The starting design was a 93-residue minibinder that laid four helices against its target and paired a short strand with the target's backbone. The target was an NADPH quinone reductase-like Zn-dependent oxidoreductase from Loigolactobacillus, possibly a single domain of it. None of these binders was made or assayed, and all structures and outcomes are predictions.

Target sequence: MQSFGFNHFGDATVFETIEQPTPTLSPIRVLLDVAGFALNPYDAALRRGEHAVDRPLAFPIVPGTDVIGTIRAVGEQVTDYEVGDLVVGHSNLGAYAEQVALSHNKIAKVPKCQLTHR

Starting binder sequence: LSWPERVHEDLIRKLIESGDIDEDDVETLRNLRNLLRLIAEVRRSGGSGSGSSSGMRERIVREMRETFRAMDEAESEEEEYRKTRLVLLPPPQ

Binder helix 1 lay along target K106 to P111, helix 2 crossed target D66, I68 and V88, helix 3 ran from target F4 toward R48, and helix 4 met target P41. The strand hydrogen-bonded to target A35, F37 and L39. Each trial made substitutions in the best binder so far, called the parent sequence.

Trial 1 made L86->S in the strand, where leucine rested on target G36 and F37. The predicted stability of the complex was unchanged, and the parent sequence stayed. Serine only grazed target F37 and A38, suggesting that the leucine's packing contributed little.

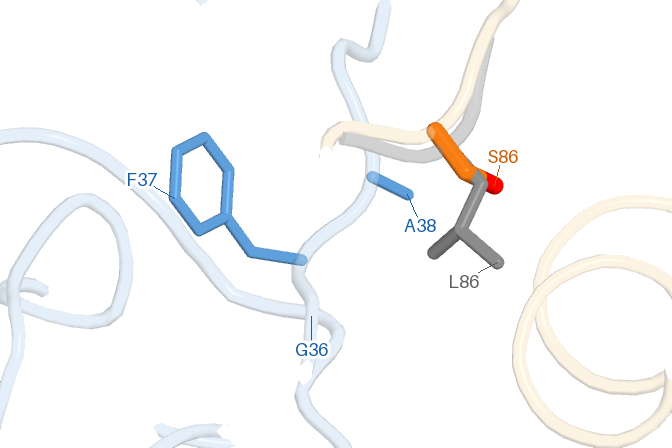
L86->S near target G36, F37 and A38, with the old side chain gray, the new one orange and target residues blue. Dashes in these pictures mark polar contacts in a single prediction; the discussion ignores those that don't recur across predictions.

Trial 2 combined I39->L and R43->M in helix 2. Isoleucine had touched target I68 and V88, and arginine target Q114 and L115. Modelled binding was preserved, and neither substitution was kept. Leucine held only target I68, while methionine moved to target L86 and C113, perhaps an even exchange.

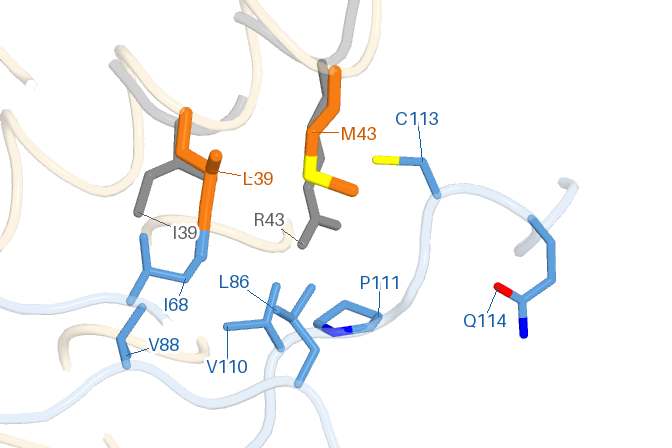
R43->M and I39->L near target I68, L86, V88, C113 and Q114.

Trial 3 paired R43->M, beside target Q114 and L115, with E80->R in helix 4, beside target P41. The computed verdict was improved binding, and both entered the parent sequence. Methionine retained target L115 and arginine retained target P41. These contacts did not explain the gain, and neither substitution was tried alone.

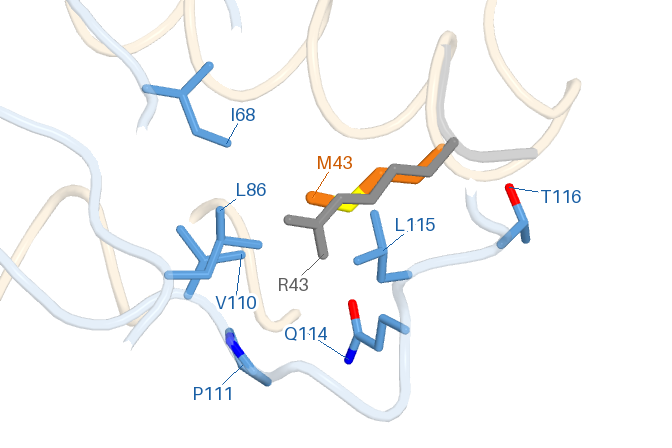
R43->M near target I68, Q114 and L115.

Trial 4 made L35->R in helix 2 and D72->M in helix 3. Leucine had lain against target D66 and V88, and aspartate had formed salt bridges with target R47 and R48. The variant was predicted to be far less able to bind and was discarded. Arginine reached target N40 and paired with target D66, while methionine found no lasting partner. Losing the old salt bridges, or partly burying a charge, may have outweighed the new ion pair.

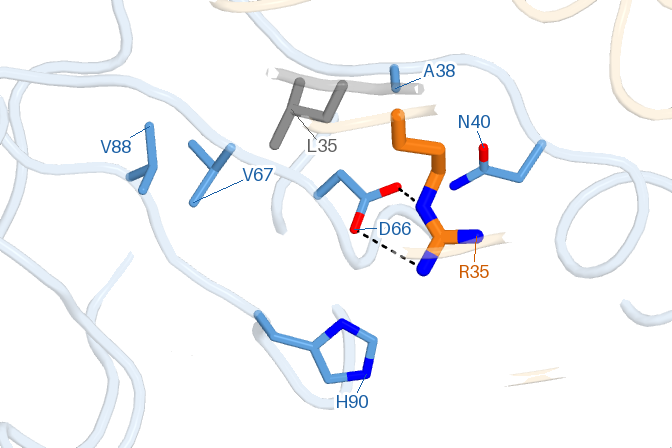
L35->R near target N40, D66 and V88.

Trial 5 made F68->L in helix 3, where the ring touched target F15, L39, D43, A44 and Y96. Against the parent sequence, the predicted outcome was a wash, so phenylalanine stayed. Leucine kept target F15, D43 and A44, apparently filling enough of the site without being aromatic.

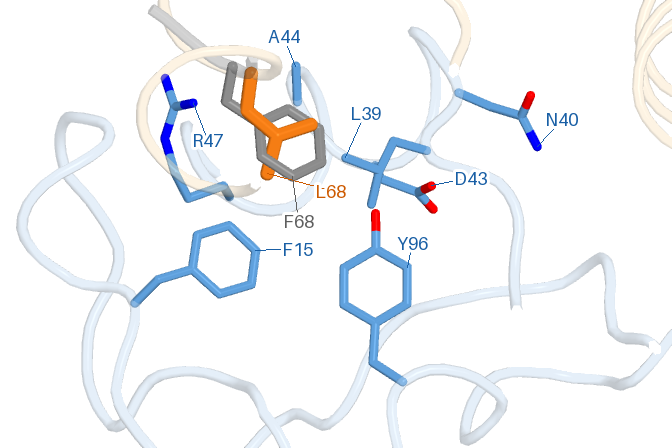
F68->L near target F15, L39, D43, A44 and Y96.

Trial 6 combined D20->Q, M43->R, F68->I and L86->Y. The loop aspartate had formed a salt bridge with target K106, methionine had touched target L115, phenylalanine the site around target F15, and leucine target G36 and F37. The model put affinity far lower than before, and the set was dropped. Glutamine stayed on target K106 without the salt bridge, arginine touched target L86 and L115, isoleucine shifted toward target A12 and R47, and tyrosine met target A38. The lost charge pair and displaced packing were plausible causes.

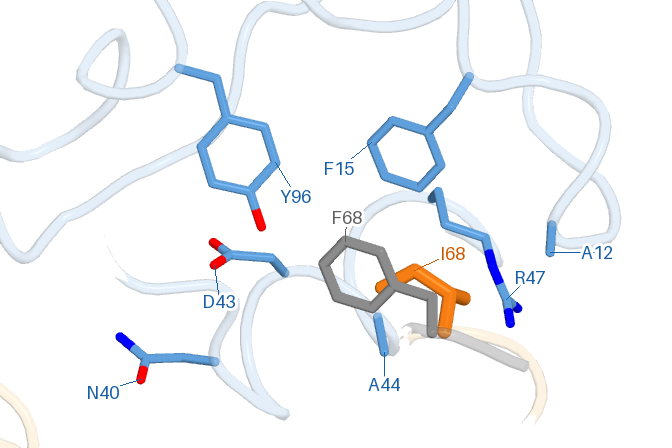
F68->I near target A12, F15, A44 and R47.

Trial 7 made D10->N, R57->Q, F68->V and V87->K. Aspartate in helix 1 had grazed target A108, arginine in helix 3 had touched target Q2, F4 and T17, and both phenylalanine and the strand's valine had covered target L39. The set greatly destabilized the modelled complex and was rejected. Asparagine had no steady partner, glutamine kept only target Q2, and the new valine met target A12 and R47. Lysine preserved the backbone bond to target F37 but left target L39. Poorer nonpolar packing probably contributed.

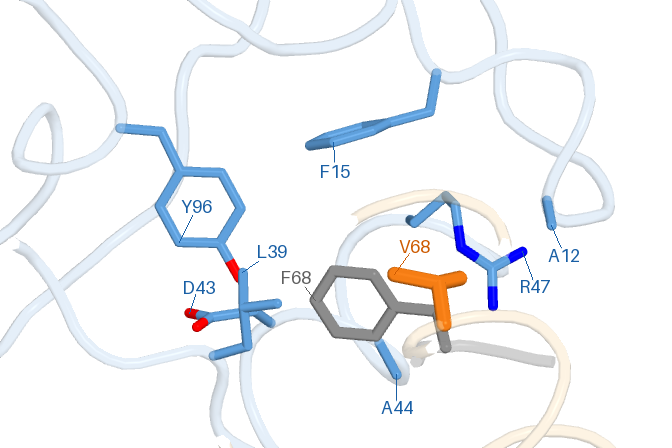
F68->V near target A12, F15, L39 and R47.

Trial 8 made W3->L in helix 1, where tryptophan covered target V110, P111 and Q114. Predicted binding was diminished, and tryptophan stayed. Leucine reached only target P111, so the broad indole ring seemed to span a surface that a smaller side chain could not.

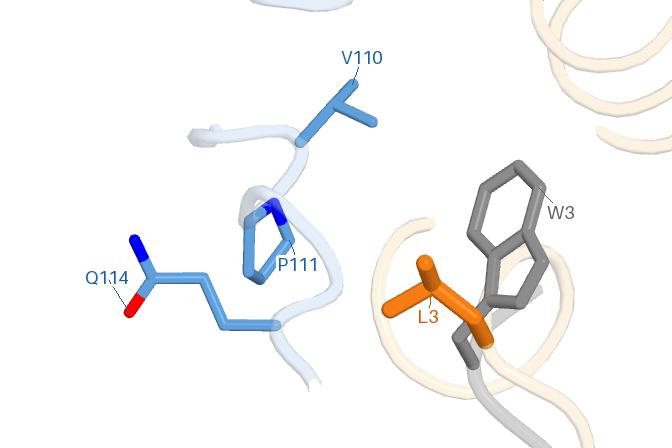
W3->L near target V110, P111 and Q114.

Trial 9 made G46->V at a loop position with no lasting target contact. Computed binding held steady, and glycine was retained. Valine found no partner either, and the packing gained and lost elsewhere may have balanced.

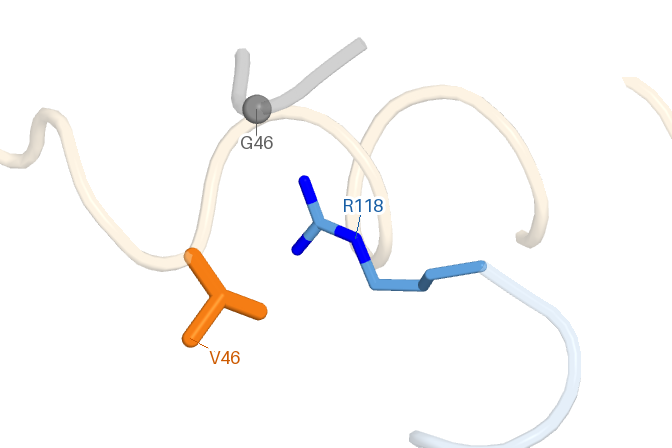
G46->V near target R118, with the old binder laid onto the new pose.

Trial 10 combined I60->L, R65->E, Y81->F and L89->F. In helix 3, isoleucine had touched target F4, and arginine had hydrogen-bonded to the backbone of target T13 and F15. Tyrosine had rested on target P41, and the strand's leucine on target V34, F37 and E98. The variant was expected to be less able to bind and was set aside. Binder L60 kept target F4 and binder F89 spread onto target F4 and A97, but binder F81 drew back and glutamate lost the hydrogen bonds. A carboxylate cannot donate to backbone carbonyls, which may explain part of the loss.

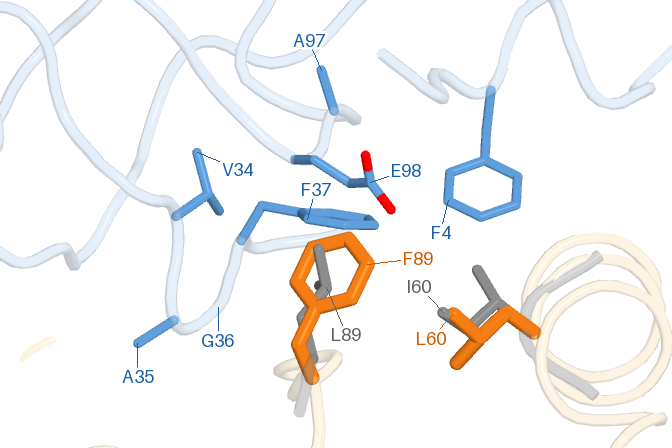
L89->F and I60->L near target F4, V34, F37, A97 and E98.

Trial 11 made R65->K, R80->M, T84->V and L88->G. The first arginine had bonded to target T13 and F15, and the second had touched target P41. The loop threonine had brushed target L39 to P41, and leucine target A35 and G36. Relative to the parent sequence, the prediction was a loss, and none was kept. Methionine and valine both met target P41, while lysine stayed in place without the hydrogen bonds. Their absence, or a strand loosened by glycine, could have been responsible.

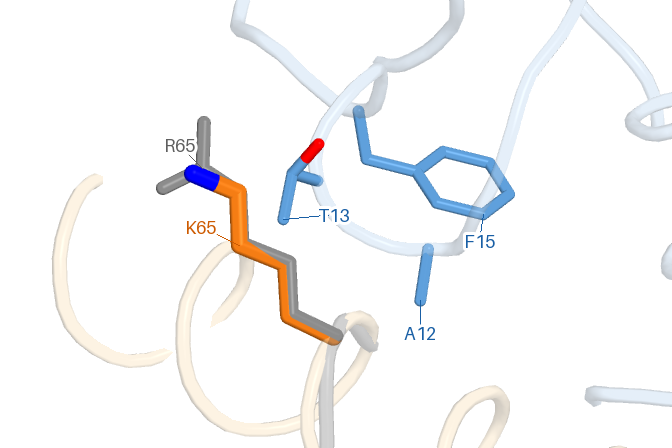
R65->K near target A12, T13 and F15.

Trial 12 made L35->F, where leucine touched target D66 and V88. The model suggested higher affinity than before, and the substitution joined the parent sequence. The ring kept both partners and added target F37, A38, V67 and I68. It probably filled a largely nonpolar hollow that leucine had left partly empty and that arginine suited poorly.

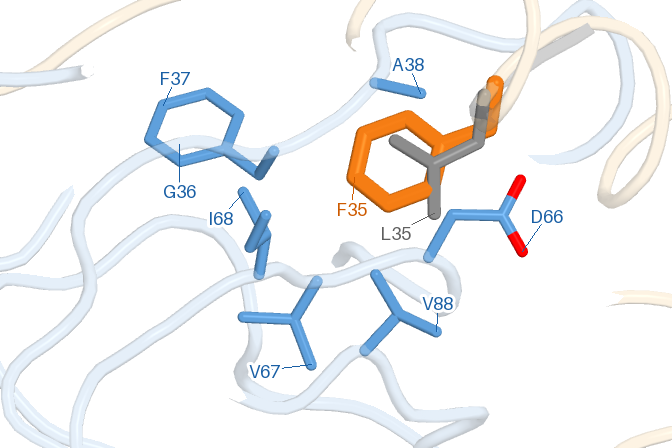
L35->F near target F37, A38, D66, V67, I68 and V88.

Trial 13 made M71->E in helix 3, where methionine lay on target N40 and P41. The substitution was predicted to destabilize the complex and was dropped. Glutamate gave up that packing for a salt bridge with target R48, which apparently did not repay the loss.

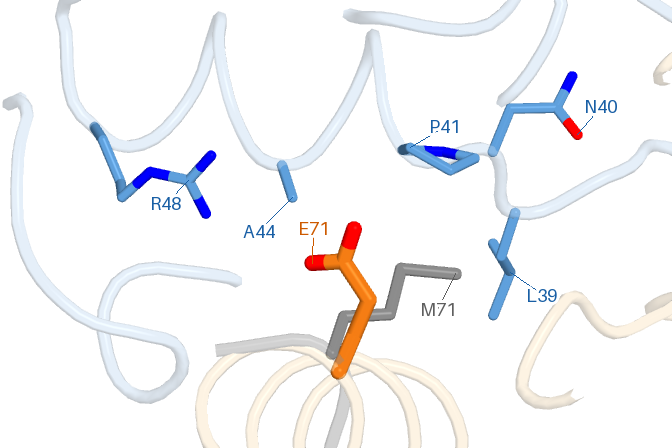
M71->E near target N40, P41 and R48.

Trial 14 made L11->F in helix 1, where leucine sat among target V88, G89, K106 and I107. Modelled binding was diminished, so leucine remained. The ring gained target H90 and A108 but left target K106, and binder F35 lost target F37. The added bulk may have disturbed a site already well filled.

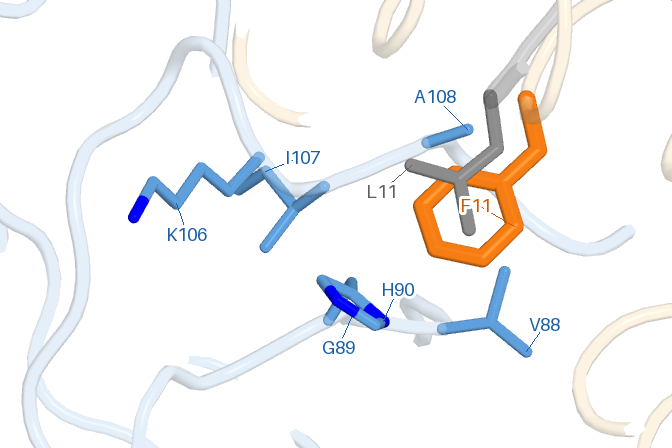
L11->F near target V88, H90, K106 and A108.

Trial 15 combined T28->A, M64->F, L88->F and L89->K. Threonine in helix 2 had grazed target H90, and methionine in helix 3 had touched target F4, F15, L39 and Y96. The first leucine had brushed target A35 and G36, and the second had covered target V34 and F37. Computed binding worsened greatly, and the set was rejected. Alanine lost contact, while the rings at 64 and 88 added target F37 and I68, respectively. Lysine kept the backbone bond to target A35 but lost the nonpolar packing, a likely though unisolated cause.

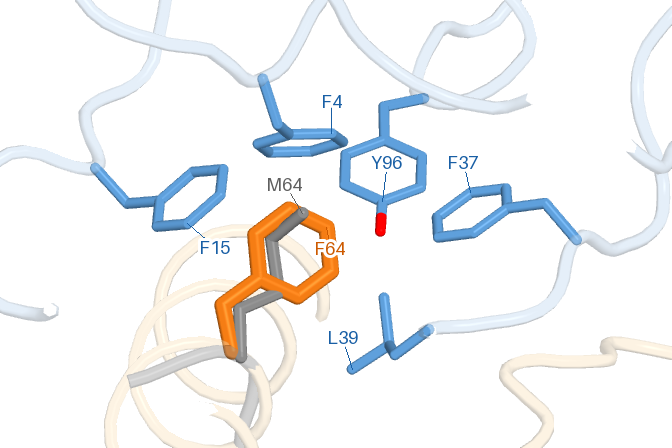
M64->F near target F4, F15, F37, L39 and Y96.

Trial 16 made V26->E and T28->V in helix 2, where valine had no steady partner and threonine grazed target H90. The variant was predicted to be about as able to bind, and the parent sequence stood. Glutamate remained free and the new valine settled on target H90, seemingly too small a change to matter.

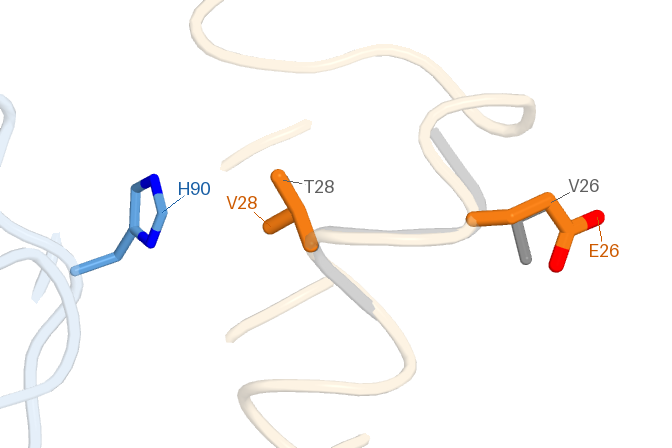
T28->V and V26->E, with target H90.

Trial 17 combined I12->V in helix 1, L29->K and L32->I in helix 2, and G47->A in a loop. The first two positions had no lasting target contact, binder L32 had brushed target D66, and glycine target T116. Compared with the parent sequence, the predicted outcome was a gain, and all four were kept. The new residues touched the target lightly at most, with isoleucine also grazing target H90, while binder T28 settled on that histidine and binder Y81 on target P41. The contacts gave no clear explanation, though the helices may have been subtly reseated.

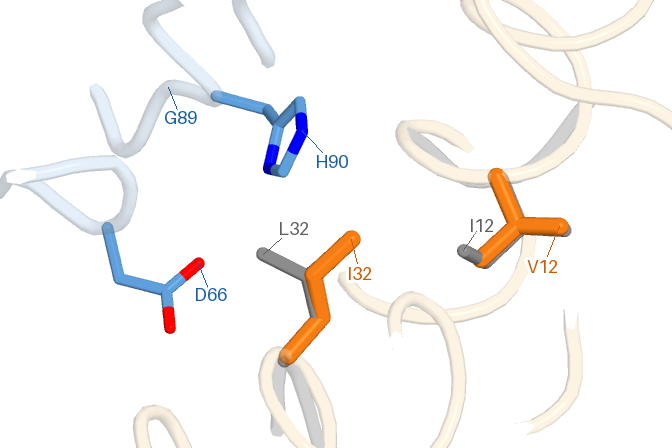
L32->I and I12->V, with target D66, G89 and H90.

This variant was the best overall, carrying I12->V, L29->K, L32->I, L35->F, R43->M, G47->A and E80->R. It was predicted to bind far better than the starting design, with a confidently modelled interface.

Final binder sequence: LSWPERVHEDLVRKLIESGDIDEDDVETKRNIRNFLRLIAEVMRSGASGSGSSSGMRERIVREMRETFRAMDEAESEEERYRKTRLVLLPPPQ

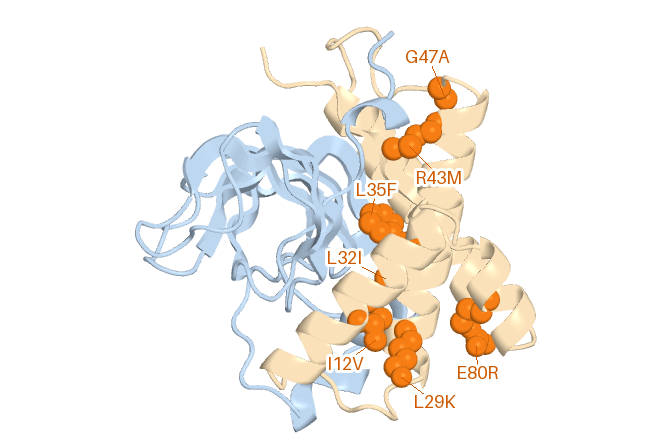
The final complex, with the target pale blue, the binder pale orange and side chains that differ from the start as orange spheres.

For this target, the predictions favored nonpolar side chains sized to each site. Single substitutions gave the clearest evidence, supporting phenylalanine at binder position 35 beside target F37 and I68, tryptophan at 3 over target V110 and P111, leucine rather than phenylalanine at 11, and methionine rather than glutamate at 71. Position 68 accepted phenylalanine or leucine, and positions 46 and 86 tolerated valine and serine, respectively.

Less certainly, because the substitutions came in groups, the predictions favored binder D20 facing target K106, binder D72 facing target R47 and R48, binder R65 bonding to the target's backbone, binder M43 together with R80, and a paired strand with nonpolar side chains at 87 and 89. They disfavored designs that put beta-branched residues at 68 or charges at 35, 71, 87 or 89, even when a new salt bridge formed.